# Reshaping a nanobody against cystatin F

The target is cystatin F: MRAATLLTLCCLAAGSCRAPPDFCSQDLNLGIQPGSPKPINTNDPRVLKAARYSVEQFNNYTNDIFLYKEAHISKALVQVVKGLKYMIEVQISRTTCRKTSHPTLDHCDFQTNPALQQTLWCYSVVWVIPWLQWVQVPVLRCH

The starting binder is a nanobody: EVQLVESGGGVVQPGGSLRLSCVASRITFPIYLMAWYRQTPGNQRDWLATIFIDGSTEYADSVKGRFTVSRDNAKNTVYLQMNSLRPEDTALYYCRDDDFDYWGQGTLVTVSS

This is the structural model for those sequences.
Amino acid sequence: MRAATLLTLCCLAAGSCRAPPDFCSQDLNLGIQPGSPKPINTNDPRVLKAARYSVEQFNNYTNDIFLYKEAHISKALVQVVKGLKYMIEVQISRTTCRKTSHPTLDHCDFQTNPALQQTLWCYSVVWVIPWLQWVQVPVLRCH
Amino acid sequence: EVQLVESGGGVVQPGGSLRLSCVASRITFPIYLMAWYRQTPGNQRDWLATIFIDGSTEYADSVKGRFTVSRDNAKNTVYLQMNSLRPEDTALYYCRDDDFDYWGQGTLVTVSS
């Protein structure tokens, strides 16, 4: 398997591009040695905040009339790098809040009308460097 | 909710040393990032150093070589060893759970010239 082939697999959907977690973490060891990814409690406030960053990115890059909100986090890993990387599996679900209203997601309720309900399963990577007040979501795949 | 308490501040002469401590309590989840900040009157809090759960560290240029951060995960305590102190190091020193924005109340360091 060539590195170019693996990089092609990293760009799967929704304009997000990422390498597979196991492969990419090996590539990051040159010159800087990141820690191993480790399980983190899905109720941890840091994980909850990472899920919010993920769904906010989803809302920014998609054209749905309604905003999505994080509904359930099924798995989370954390990795010490230059900052912290969170690798999360999160369900996001459509809310009753319209994107054009620019509401705070905290006040958005999930859709209850079956014709409007939509839930997506997402994998995301959230990278935070808090002392620089910097956050990115380099990977977001939802289906 | 995490509670952070700083201690070890005091008055010291220029060139002296102090060791600050930050004890975390009411911990529901491991604290992955602990940071030290300082504040002088009328200014924003300045980042000084961060220590990760694995012991790795980052420092602001203004304190590299003089300040050392360490942690004892068994005691949920983070330390700031401050050497070669200068009058401009006079400030209120805070620890922070940097990833989640929890702050202590601060401990005062005065470097008298």

The site spans helices, strands and loops. On the target, Val78, Val80 and Leu84 form a hydrophobic patch, with Pro130 and Trp131 on one side and positively charged Arg46 and a loop carrying Asn41 on the other.

Every structure here, and every gain or loss in binding, is computed rather than measured. Numbering runs sequentially along each chain, without an antibody scheme. Replacements are always in the nanobody, and the residues they touch belong to the target. Each round is compared with the baseline, the best design so far.

## Round 1: Glu58Asp

Glu58, in CDR2, rests against Trp131. What happens when this acid is one carbon shorter?

Prediction: The variant is predicted to bind worse, and no reliable pose emerges. The shorter side chain may reach Trp131 less easily in this setting.

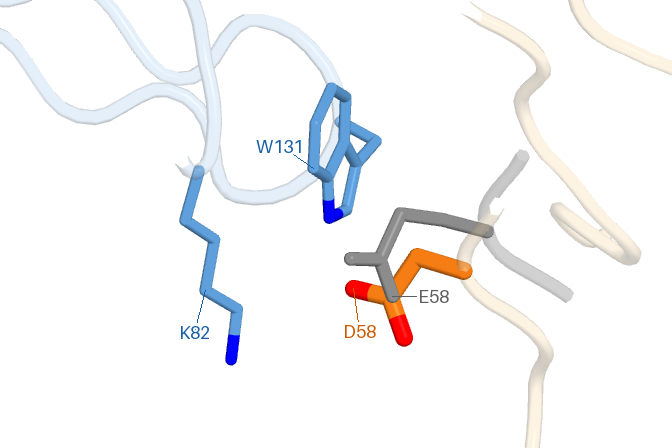
Glu58Asp is shown near Lys82 and Trp131, with the old side chain gray, the new one orange and target residues blue. Dashes in these pictures mark polar contacts in a single prediction; only those that persist from model to model count as bonds in the text.

## Round 2: Asp54Glu

Asp54, also in CDR2, lies against Val80. How does a longer acid fare here?

Prediction: Predicted affinity is lower, and the binding mode is uncertain. The charge is unchanged, so the extra length may be awkward beside the valine.

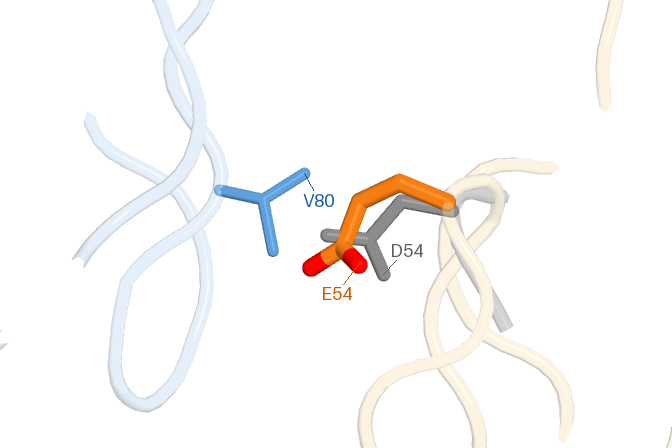
Asp54Glu appears beside Val80.

## Round 3: Phe29Thr

In CDR1, Phe29 covers Asn41, Asn43, Asp44 and Pro45. What does a small polar side chain do in its place?

Prediction: It is predicted to bind worse, with no dependable placement. Threonine probably cannot cover this stretch as a broad ring does. The starting design remains the baseline.

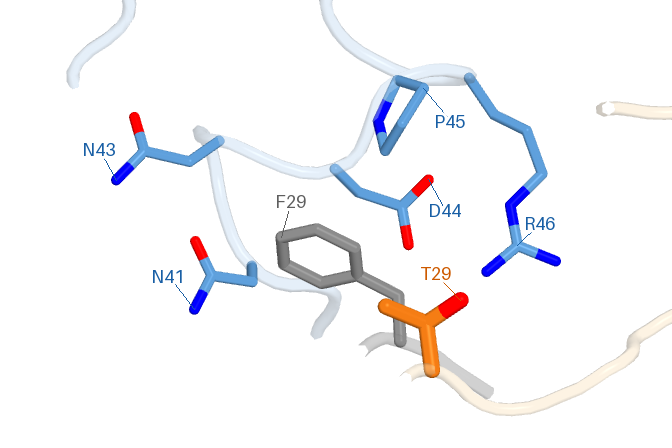
Phe29Thr faces Asn41, Asn43, Asp44, Pro45 and Arg46.

## Round 4: Phe29Trp + Leu33Trp + Glu58Asp

Phe29 covers Asn41 and its neighbors, CDR1's Leu33 touches Leu84 and Pro130, and Glu58 meets Trp131. How do two tryptophans combine with the shorter acid?

Prediction: Predicted affinity is higher, and all three replacements enter the baseline. Trp29 keeps the old contacts except Asn43, Trp33 adds Trp131, and Asp58 only grazes Lys82.

The pose shifts too. Framework residues Tyr37 and Trp47 gain contacts with the target's Trp131 and Leu132, respectively. In CDR3, Asp98 moves from Pro130 to Arg46, while Asp97 loses its salt bridge to that arginine and Asp99 stops packing against it. Added aromatic surface may explain the gain, but neither tryptophan is tested alone, and Glu58Asp by itself was unfavorable.

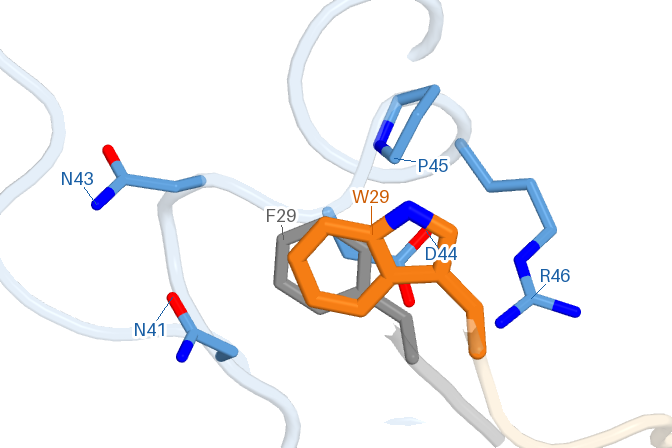
Phe29Trp is drawn with Asn41, Asn43, Asp44, Pro45 and Arg46.

## Round 5: Tyr32Arg + Thr50Ile + Asp58Ser

CDR1's Tyr32 nestles among Ile40, Arg46, Val78 and Leu84. In CDR2, Thr50 touches Trp131 and Asp58 brushes Lys82. What follows from changing all three?

Prediction: The combination is predicted to bind far worse and has no trustworthy pose. Placing a positive charge among hydrophobic residues and beside Arg46 is a plausible cause, though the three effects cannot be separated.

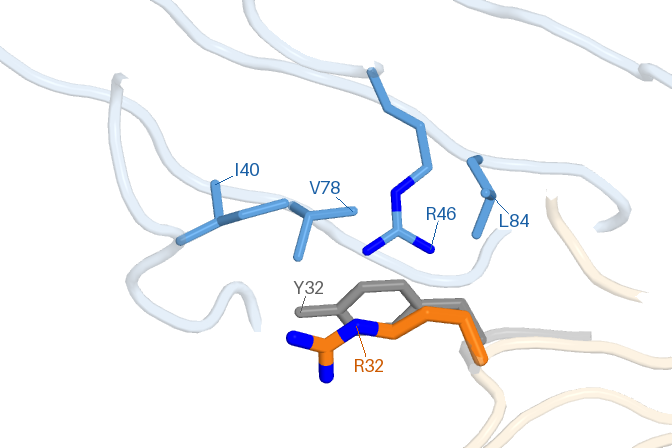
Tyr32Arg is overlaid on the earlier pose, among Ile40, Arg46, Val78 and Leu84.

## Round 6: Asp98Glu

Asp98 now packs against Arg46 and forms a salt bridge with it. Is glutamate an equivalent partner?

Prediction: Predicted affinity is much lower, with the pose unresolved. Since the charge is preserved, the acid's exact reach probably matters.

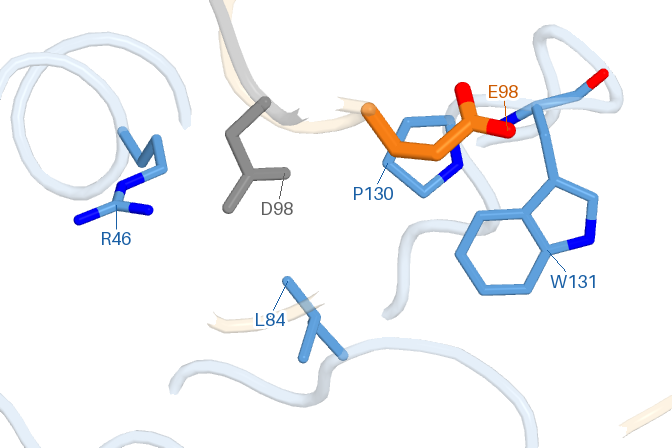
Asp98Glu is superimposed on the earlier pose near Arg46, Leu84, Pro130 and Trp131.

## Round 7: Asp98Tyr

An aromatic ring can stack against arginine. How does that compare with Asp98's salt bridge to Arg46?

Prediction: Tyrosine is predicted to bind much worse, and the nanobody cannot be placed with confidence. Lost charge and added bulk could both contribute.

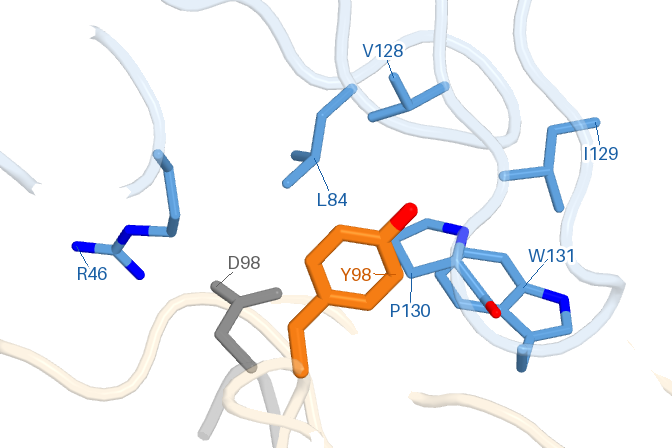
Asp98Tyr is laid onto the earlier pose beside Arg46, Leu84, Pro130 and Trp131.

## Round 8: Asp54Phe + Ser56Leu + Phe100Gln

In CDR2, Asp54 contacts Val80 and Ser56 skims it, while CDR3's Phe100 now rests on Pro130. What if the first two become hydrophobic and the third polar?

Prediction: Predicted affinity is far lower, and no clear binding mode results. Crowding near Val80 or losing the ring against Pro130 might be responsible.

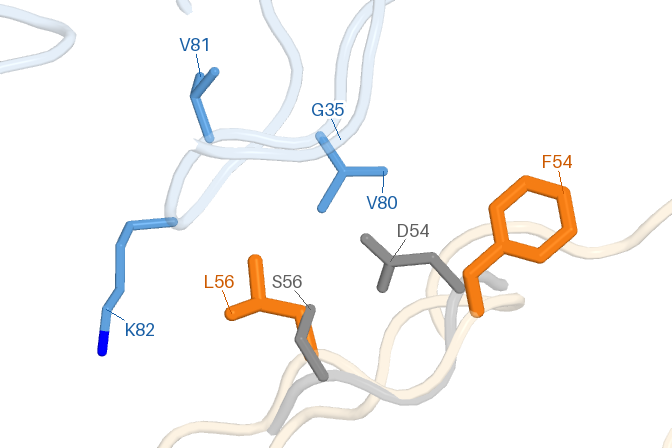
Asp54Phe and Ser56Leu are overlaid on the earlier pose near Val80, Val81 and Lys82.

## Round 9: Asp54Phe

Asp54's partner, Val80, is hydrophobic. What does phenylalanine do here on its own?

Prediction: This replacement alone is predicted to bind far worse, again without a reliable pose. Both glutamate and phenylalanine are larger than aspartate, so space may be tight, or aspartate may help shape the CDR2 turn.

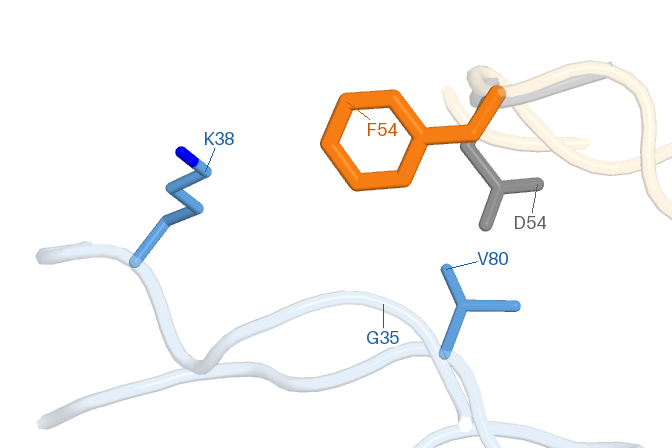
Asp54Phe is placed on the earlier pose with Gly35, Lys38 and Val80.

## Round 10: Tyr32Trp

Tyr32 sits among Ile40, Arg46, Val78 and Leu84. How does a larger aromatic suit this niche?

Prediction: Predicted affinity is much lower, and the arrangement of the complex is uncertain. The niche may fit tyrosine's shape too closely to accept a double ring.

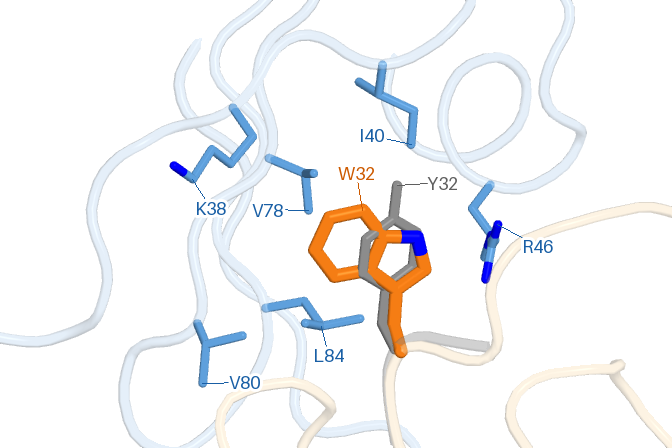
Tyr32Trp is superimposed on the earlier pose amid Ile40, Arg46, Val78 and Leu84.

## Round 11: Phe52Asn + Asp58Gln + Asp98Asn

CDR2's Phe52 lies against Val80, Gly83 and Trp131, Asp58 grazes Lys82, and Asp98 pairs with Arg46. What is the effect of three neutral amides?

Prediction: The trio is predicted to bind far worse, yielding no dependable pose. It removes a hydrophobic ring and a salt-bridging charge together, and either loss could matter.

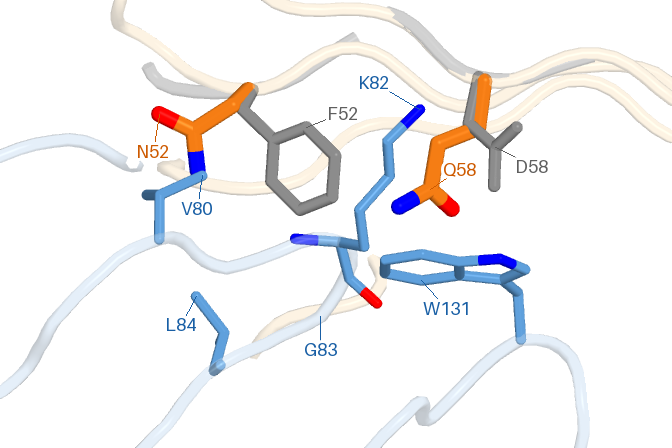
Phe52Asn and Asp58Gln are laid onto the earlier pose near Val80, Lys82, Gly83 and Trp131.

## Round 12: Asp98Thr

Threonine is close in size to Asp98 but uncharged. How does it serve opposite Arg46?

Prediction: Predicted affinity is much lower, with the pose in doubt. Alongside the glutamate result, this suggests that the position needs both compactness and negative charge.

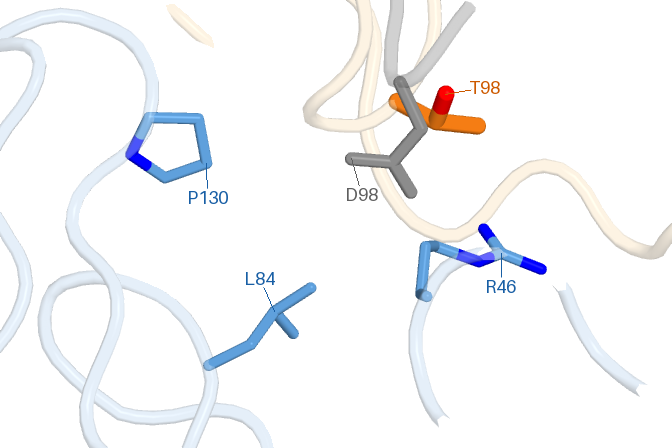
Asp98Thr appears with Arg46, Leu84 and Pro130.

## Round 13: Phe52Arg

Phe52 touches Val80, Gly83 and Trp131. What happens with a long, positively charged side chain there?

Prediction: The variant is predicted to bind much worse and finds no convincing placement. Burying a charge against this largely nonpolar surface is probably costly.

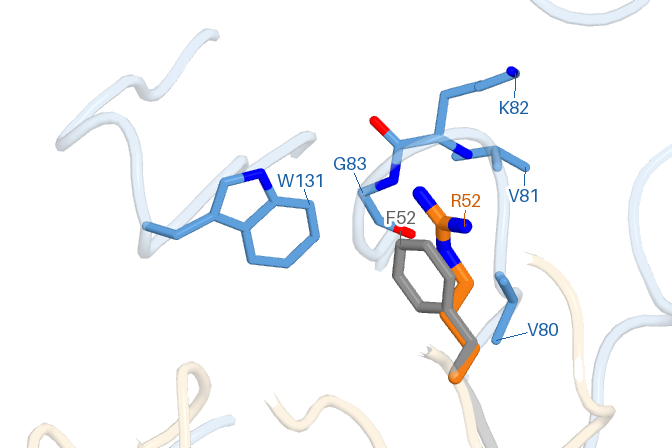
Phe52Arg is overlaid on the earlier pose beside Val80, Lys82, Gly83 and Trp131.

## Round 14: Asp98Arg

Asp98 offers Arg46 a negative partner. What does reversing the charge do?

Prediction: Predicted affinity is far lower, and the pose is unresolved. A long, like-charged side chain fits neither apparent preference of this position. The round 4 design is still the baseline.

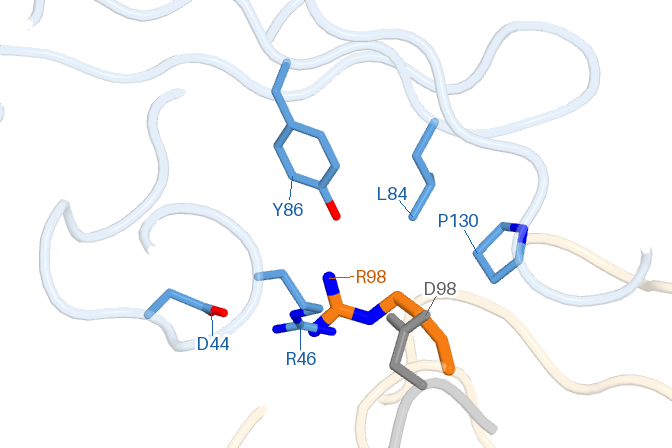
Asp98Arg is set on the earlier pose near Asp44, Arg46, Leu84 and Tyr86.

## Round 15: Phe52Met

Phe52 presents a rigid ring to Val80, Gly83 and Trp131. How does a flexible hydrophobic chain compare?

Prediction: Methionine is predicted to bind better and joins the baseline. It keeps all three contacts and adds Leu84, although the nanobody's Tyr37 loses touch with Trp131. Unlike asparagine or arginine, it stays nonpolar, and its flexibility may let it follow the surface more closely than phenylalanine.

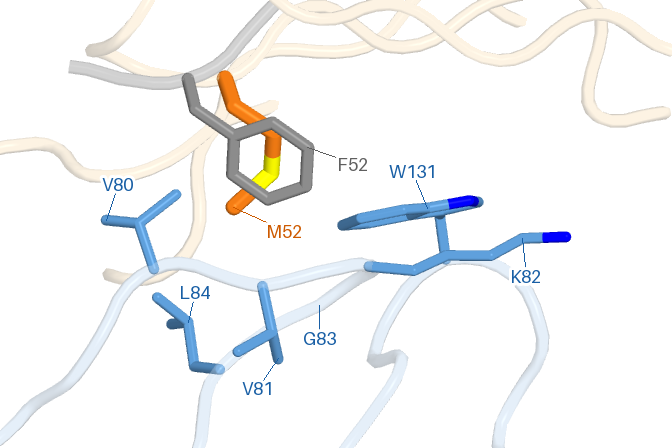
Phe52Met is shown against Val80, Gly83, Leu84 and Trp131.

## Round 16: Pro30Glu

Pro30, in CDR1, hydrogen-bonds to Arg46 through its backbone. What changes with an acidic side chain here?

Prediction: Predicted affinity is higher, and the replacement is kept. Glu30 preserves the backbone bond and adds a salt bridge to Lys38, while the nanobody's Asp58 comes to rest on Trp131. The new charge pair is the likeliest reason for the gain.

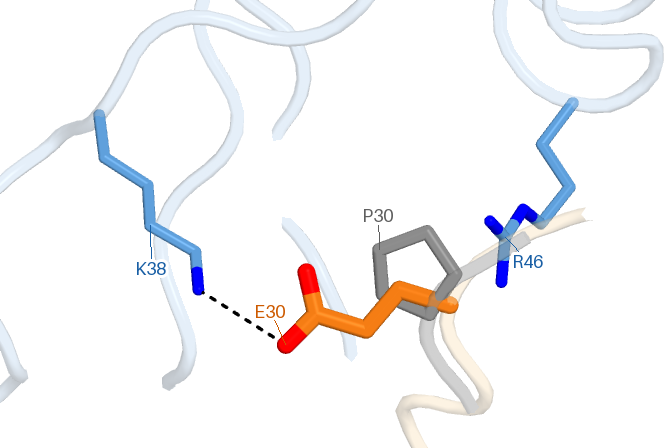
Pro30Glu is drawn with Lys38 and Arg46.

## The best design

Carrying Phe29Trp + Pro30Glu + Leu33Trp + Phe52Met + Glu58Asp, the best design is predicted to bind far better than the start, though confidence in its modelled interface is moderate.

Its sequence is: EVQLVESGGGVVQPGGSLRLSCVASRITWEIYWMAWYRQTPGNQRDWLATIMIDGSTDYADSVKGRFTVSRDNAKNTVYLQMNSLRPEDTALYYCRDDDFDYWGQGTLVTVSS

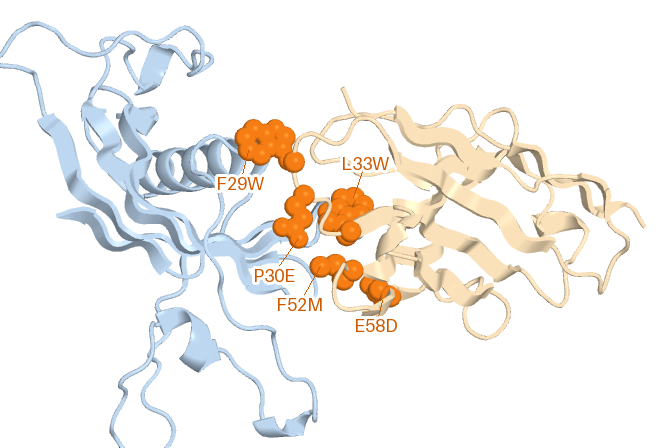
The final complex shows the target in pale blue, the nanobody in pale orange and the changed side chains as orange spheres.

## What cystatin F wants from a binder

In CDR1, the predictions favor a broad aromatic at 29 over the target's Asn41 and Pro45, an acid at 30 that reaches Lys38, and tyrosine at 32 against Ile40, Arg46, Val78 and Leu84. Trp33 covers Pro130 and Trp131, though its support, like Trp29's, comes only from a combined change.

In CDR2, they favor a flexible hydrophobic side chain at 52 and compact aspartate at 54, both against Val80. The nanobody's Trp47, Thr50 and Asp58 also gather around the target's Trp131, with Asp58 hydrogen-bonding to it in the final model.

In CDR3, they favor keeping Asp98, since every alternative tried fares far worse. In the final model, however, it is Asp99 that touches Arg46, so the earlier salt bridge may not be the whole explanation.

The changes to avoid, on these predictions, are a small polar residue at 29, a bulkier ring at 32, a larger side chain at 54, and positive charge at 52 or 98.